Substitutions in a nanobody designed against a RecO domain protein

The target is the DNA replication/recombination mediator RecO N-terminal domain-containing protein from Lentisphaeria, possibly just one domain of it.

Target sequence: MTRIRTSCIVLRQTPFRESSLIVSALAPEGRIDFLQRGARGCGKRKFPEVGLFRELAIEYRPPDAKSTFFSVRDPEVRTVFDSIALHTEPYLAACELAGFLHANTHPMVESAQTYRAFRTLLSHYTQSEEVEPWKMLVKLAFLNENGLIPEPEREEEVLLLKYLLAASQGEEEAPPLREEYRERLGQWIDRLLHHHGFRT

Starting nanobody, numbered sequentially rather than by an antibody scheme: QVQLQESGGGLVQPGGSLRLSCAASGSPISINIVGWYRQAPGKQREPVAISTISGRINYAEPVKGRFTISRDNAQNKVYLQMNSLKPEDTAVYYCWLFDFYDVRQSWGQGTQVTVSS

Co-folded model of the target and the binder:
Amino acid sequence: MTRIRTSCIVLRQTPFRESSLIVSALAPEGRIDFLQRGARGCGKRKFPEVGLFRELAIEYRPPDAKSTFFSVRDPEVRTVFDSIALHTEPYLAACELAGFLHANTHPMVESAQTYRAFRTLLSHYTQSEEVEPWKMLVKLAFLNENGLIPEPEREEEVLLLKYLLAASQGEEEAPPLREEYRERLGQWIDRLLHHHGFRT
Amino acid sequence: QVQLQESGGGLVQPGGSLRLSCAASGSPISINIVGWYRQAPGKQREPVAISTISGRINYAEPVKGRFTISRDNAQNKVYLQMNSLKPEDTAVYYCWLFDFYDVRQSWGQGTQVTVSS
């Protein structure tokens, strides 16, 4: 199998045995789960620090039929979003979304729109304490990537949807929506996720 | 309610220039998407130039390099500088605004631009 280069964002780290971590990350190509041996051990070996929400550059091969883990090598930290943790509300929202993405993304299932939306959210959360609209925009990008957004009836809603999706991809600024409209839109997005059986 | 009023249309020879102006009231243009559409006789209304709140500008391909959209946030006005005009640019030009607060489009009454020898 040919090795592939990509970027990924760490969604979860789970202790495994005495000195290893199971790392689950989102890449544009889908979820990448890999084992990082010796990541928790004491000693003088230096390991790449793969922390929650960090963006890594990696080289990988998909697992063979007998394994669930990708073969990952040369992980390099590209971007650190650790300052999100300085503020409770953005941190909790990012953690909730990481759980959502971990539960609802899959290996080798195209996730490029969702990846860009999550990266855009993390970037904004380093600079602002405002959770919305970024939290709902990640969910909206996820629905759009899966083809699950029903066509709006009103032209204004078509225009708004196009703008919201562009903002989710980092191409536009957050729209100055009224709070009540933002809340209804967020509830509508959550109902779509629930209707289609996604874990929220 | 946002209201839009265009001015600056008229008759011009091919190769000439015009500057359209749009006065907006009821909402600051600085927090909204603004632009210009046009409608030639017997055709559908089409976008010409759109300016987003991030400062990105999208031009229709036939007008790229010839038309320039700009804003004056202090006077709440939008402009369209039209250079190197062609007979194909003959249309009614409409100022347009998308108001995020009410999720509405607003249209001006339109101003006629005629490019003829």

All structures and binding outcomes here are computed predictions, not experimental measurements.

The first candidate, F98K in the nanobody's CDR3, is strongly disfavored by the calculation. F98 lies against the target's E156, L159 and L160, on a helix, and with lysine there the complex can no longer be modelled reliably. Nearby glutamates might seem to invite a positive charge, but the likely problem is that the leucines lose a broad, nonpolar partner. The starting design remains the current lead.

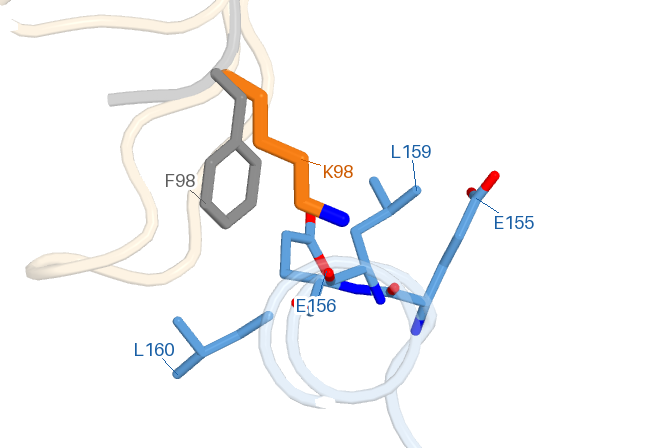
F98K laid onto the starting pose beside target E155, E156, L159 and L160, with the old side chain gray, the new one orange and target residues blue. Dashes in these pictures mark polar contacts in a single prediction; the text counts only contacts that most of the models share.

Next come S30G and I33V, both in CDR1, and together they are predicted to be advantageous. Position 30 has no consistent contact with the target as either serine or glycine. V33 rests against the target's Y163 just as I33 did, with one carbon fewer. Elsewhere, the binder's I53 picks up target E173, while its F100 loses target L177. These shifts suggest a small resettling of the loops, but they don't clearly explain the gain, and neither substitution can be credited alone. Both are carried forward in the current lead.

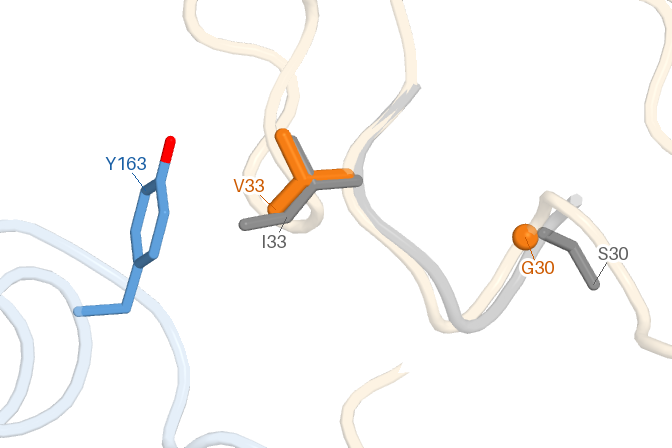
I33V and S30G, with target Y163.

Combining T52I in CDR2 with Y101L in CDR3 is predicted to be damaging. The hydroxyl of T52 hydrogen bonds to E172 in a target loop. Isoleucine still touches that glutamate but cannot form the bond, and the binder's S54 also loses some contact with E172. L101 keeps the tyrosine's contact with target R178 and makes a backbone hydrogen bond to it, while the binder's F98 gains target Y163. The missing bond at 52 is the more plausible cost, though the pairing prevents a firm assignment. Neither substitution is kept.

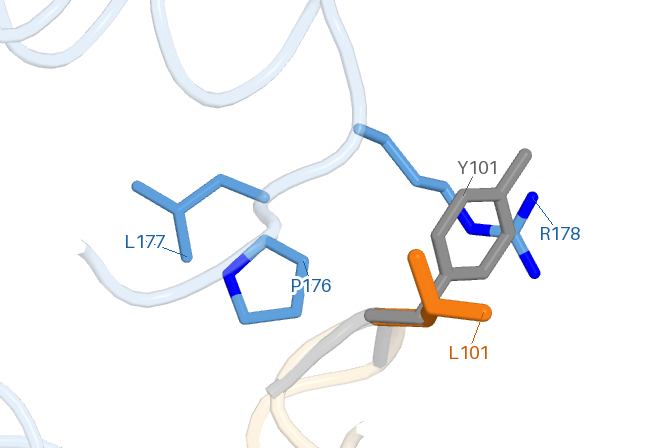
Y101L, with target P176, L177 and R178.

Y101W on its own is predicted to be tolerated, finishing about level with the current lead. Tryptophan stays against the target's R178, extends to L177 and makes a backbone hydrogen bond to R178. The larger ring brings no evident benefit, which suggests that side-chain area at this spot matters little. Y101 stays.

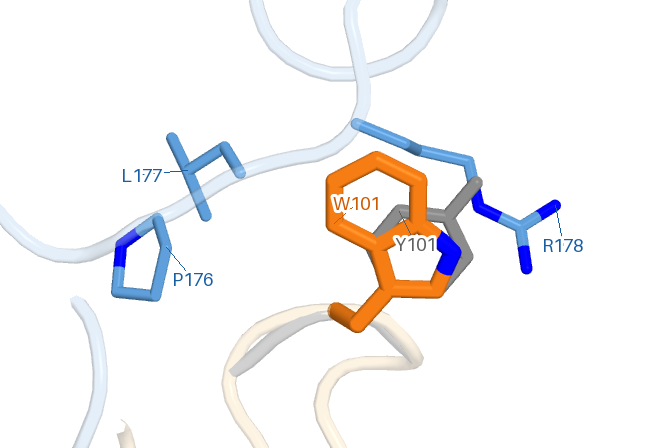
Y101W, with target P176, L177 and R178.

The calculation disfavors F98L. Where phenylalanine spans the target's E156, L159 and L160, leucine keeps L159, lets go of E156 and L160, and touches Y163 instead. Unlike lysine, it still gives a credible complex. Nonpolar character therefore seems to be part of what this position needs, with the size and flat shape of the ring supplying the rest. F98 is retained.

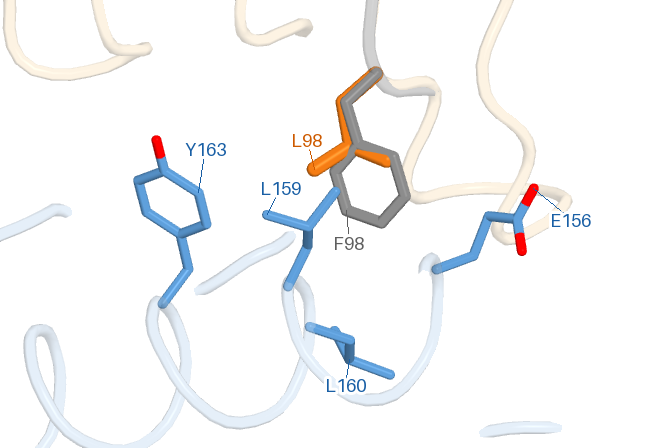
F98L, with target E156, L159, L160 and Y163.

A candidate carrying T52N and V103S is predicted to be severely damaging. N52 remains next to the target's E172, but its hydrogen bond goes to Y163 instead, and the binder's S54 gains a backbone hydrogen bond to E172. In CDR3, V103 had been nestled among target E156, L160 and Y181. Serine only grazes E156 and L160 and loses Y181. A small polar group probably leaves that largely nonpolar spot underfilled, although the rerouted bond at 52 could contribute as well. The current lead is unchanged.

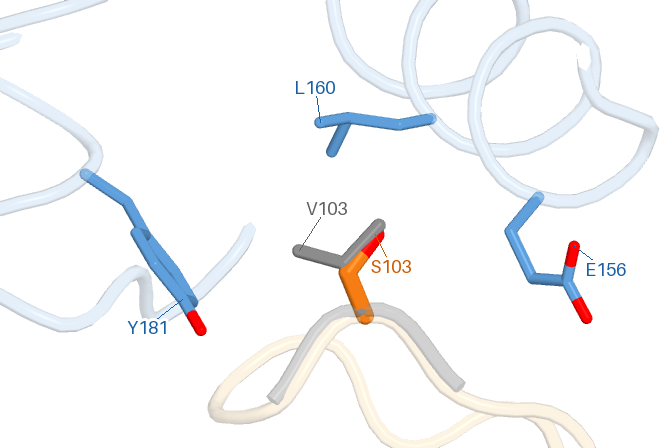
V103S, with target E156, L160 and Y181.

Q105D, toward the end of CDR3, is disfavored by the calculation. Glutamine hydrogen bonds to the target's E155 and lies along E156 and L159. The shorter aspartate loses those interactions and puts a negative charge close to E156. Lost reach and charge repulsion are both reasonable explanations, and a new contact between binder I31 and target P176 does not make up the difference. Q105 stays.

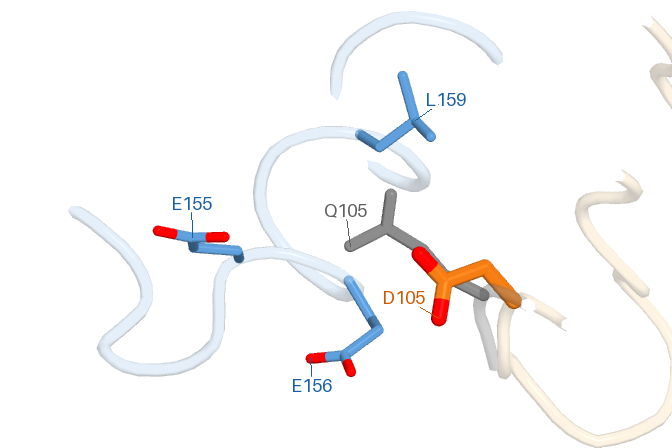
Q105D, with target E155, E156 and L159.

Pairing I31M in CDR1 with V103K is predicted to be damaging. Methionine makes fuller contact with the target's P176, which I31 only brushes. K103 keeps Y181 and forms a salt bridge with target E157, but gives up valine's contacts with E156 and L160. The binder's Y101 also gains target L177. My reading is that an exposed salt bridge is a poor trade for covering L160, though the methionine's share in the result is unknown. Both substitutions are dropped.

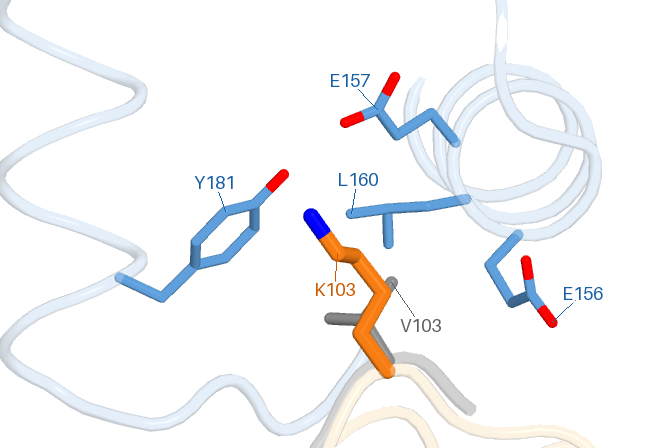
V103K, with target E156, E157, L160 and Y181.

I53S in CDR2 is favored by the calculation. Isoleucine sits against the target's E173, whereas serine hardly reaches it, and the binder's I31 now settles against target P176. A bulky hydrocarbon is an indifferent neighbor for a carboxylate that prefers water, so removing it may relieve that mismatch and let CDR1 sit more snugly. Losing a contact evidently need not hurt a design. S53 joins G30 and V33 in the current lead.

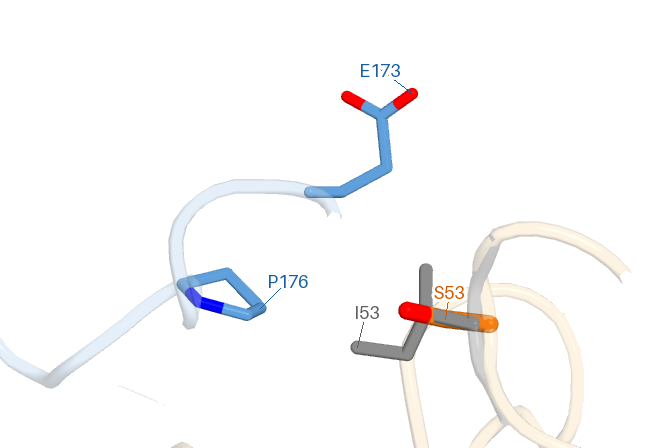
I53S, with target E173 and P176.

With F98R, the prediction is of severe damage. The phenylalanine's contacts with target E156, L159 and L160 give way to a complex too uncertain to interpret. Arginine has a flat end group, but that group is charged and strongly hydrated. As with lysine, the likely lesson is that this leucine patch needs a nonpolar cover. The current lead keeps F98.

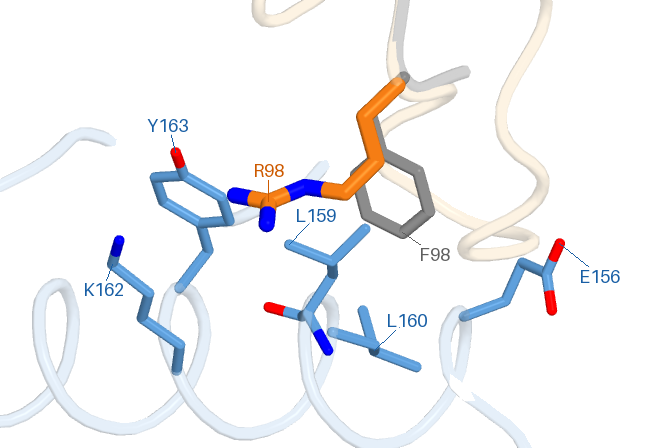
F98R laid onto the earlier design's pose, with target E156, L159, L160, K162 and Y163.

Y101A is predicted to be tolerated, with essentially no change from the current lead. Even without a ring, A101 still touches the target's R178 and makes a backbone hydrogen bond to it. Since alanine and tryptophan both do about as well as tyrosine, this position probably contributes mostly through its main chain. That also strengthens the suspicion that T52I was the costly partner of Y101L. Y101 is left in place.

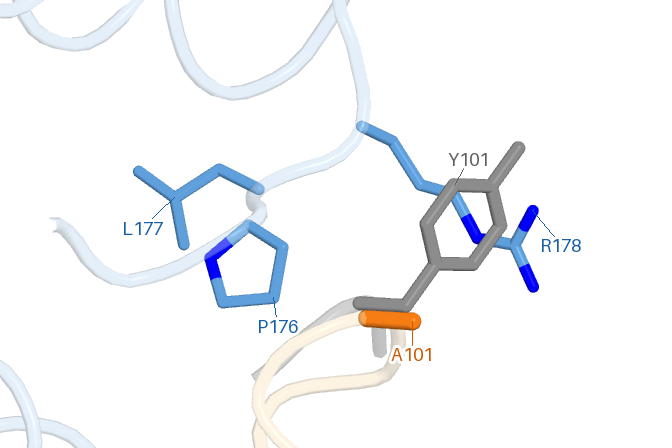
Y101A, with target P176, L177 and R178.

The calculation strongly disfavors F98H together with V103N. In the current lead, F98 and V103 jointly cover the target's E156 and L160, with F98 also reaching L159 and V103 reaching Y181. The candidate yields no dependable binding geometry, so there are no new contacts to read. Histidine keeps a ring and asparagine is near valine in size, but both are much more polar, which presumably undermines the nonpolar center of the interface. Their separate effects can't be told apart, and neither is kept.

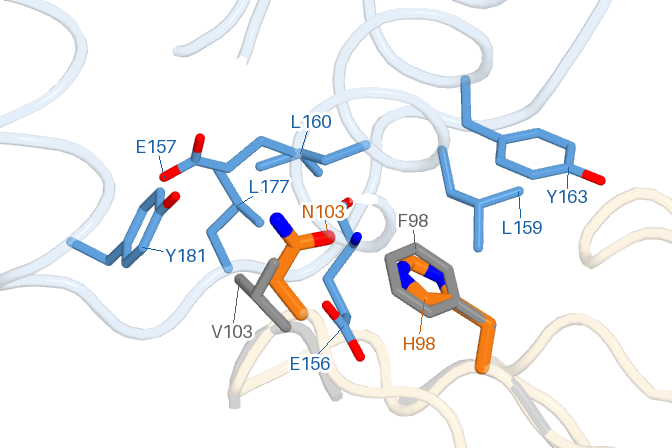
F98H and V103N laid onto the earlier design's pose, with target E156, E157, L159, L160, Y163, L177 and Y181.

S54Y in CDR2 is predicted to be highly damaging. Serine sits close to the target's E172 and hydrogen bonds to it. Tyrosine loses both the bond and the contact and lies against E173 instead, while the binder's R56 gains contact with target E171. Both side chains carry a hydroxyl, but tyrosine's is probably too far from the backbone to serve the same glutamate. S54 stays.

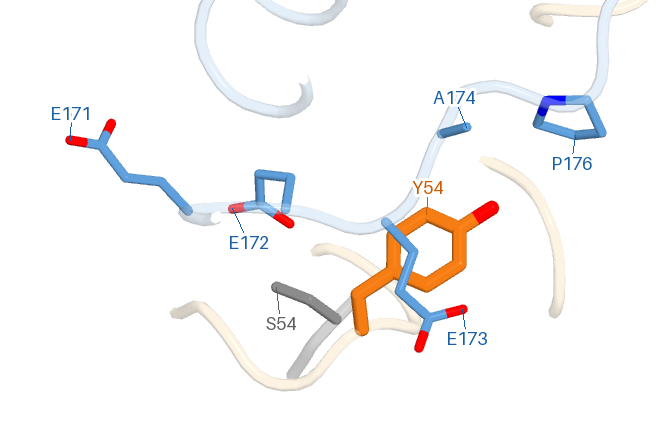
S54Y, with target E171, E172, E173, A174 and P176.

N58D, also in CDR2, is predicted to be advantageous. Neither asparagine nor aspartate makes a lasting contact with the target here, so the contacts don't explain the gain. An indirect effect on the conformation of CDR2 is possible, but only a guess. D58 is carried into the current lead.

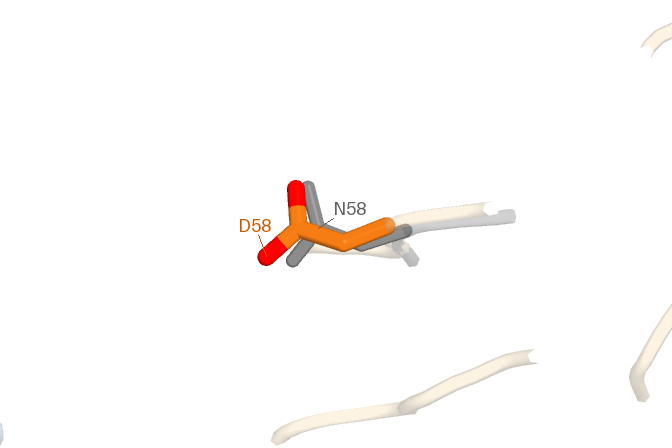
N58D, with no target residue close enough to be drawn.

For R56K in CDR2, the prediction is that it is tolerated, leaving the design about where it was. Arginine forms salt bridges with the target's E171 and E172 and lies against E172. Lysine instead rests on E171 and hydrogen bonds to its backbone. Those particular salt bridges thus appear dispensable, perhaps because either residue keeps a positive charge near the acidic loop. R56 is retained.

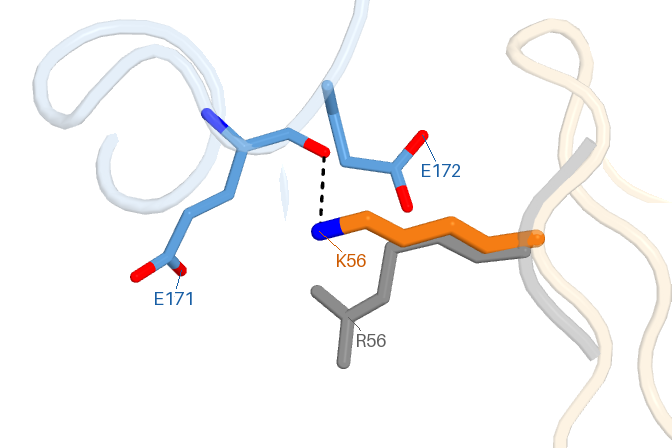
R56K, with target E171 and E172.

The best design overall carries S30G, I33V, I53S and N58D. The calculation favors it by a large margin over the start, and its interface is modelled with confidence.

Final sequence: QVQLQESGGGLVQPGGSLRLSCAASGSPIGINVVGWYRQAPGKQREPVAISTSSGRIDYAEPVKGRFTISRDNAQNKVYLQMNSLKPEDTAVYYCWLFDFYDVRQSWGQGTQVTVSS

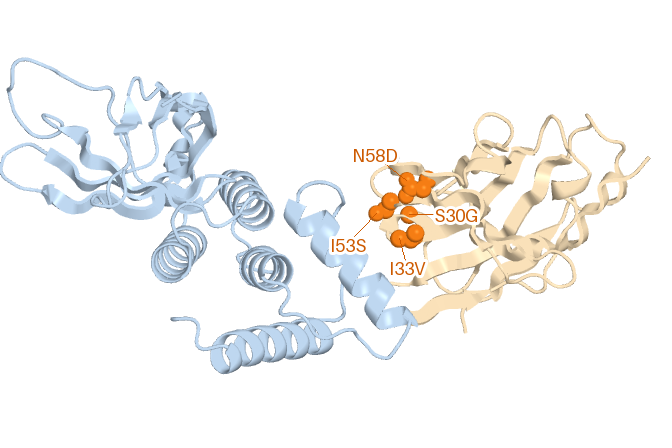
The whole final complex, with the target pale blue, the binder pale orange and the side chains that differ from the start as orange spheres.

On the target's helical patch around L159 and L160, the predictions favor nonpolar cover from CDR3. Binder position 98 has the clearest preference: phenylalanine beats leucine, and lysine or arginine is very costly. Valine looks best at 103, although its polar replacements were only tried alongside other substitutions. At 105, neutral glutamine reaching target E155 is preferred to aspartate. The final model also places binder F100 across target L160, Y163, P175 and P176, W96 against L159, and D102 in a salt bridge with R178, but none of those binder positions was varied. From CDR1, V33 meets target Y163 and I31 meets P176.

Along the target's acidic loop, E171 to E173, the predictions favor small polar side chains in CDR2: S54 and probably T52 to hydrogen bond with E172, and serine over isoleucine at 53. Either arginine or lysine serves at 56, aspartate is preferred at 58 for unclear reasons, and 101 in CDR3 accepts small or large side chains. The predictions weigh against charge or polarity over the leucines, an acid beside target E156, and bulky side chains at binder positions 53 and 54.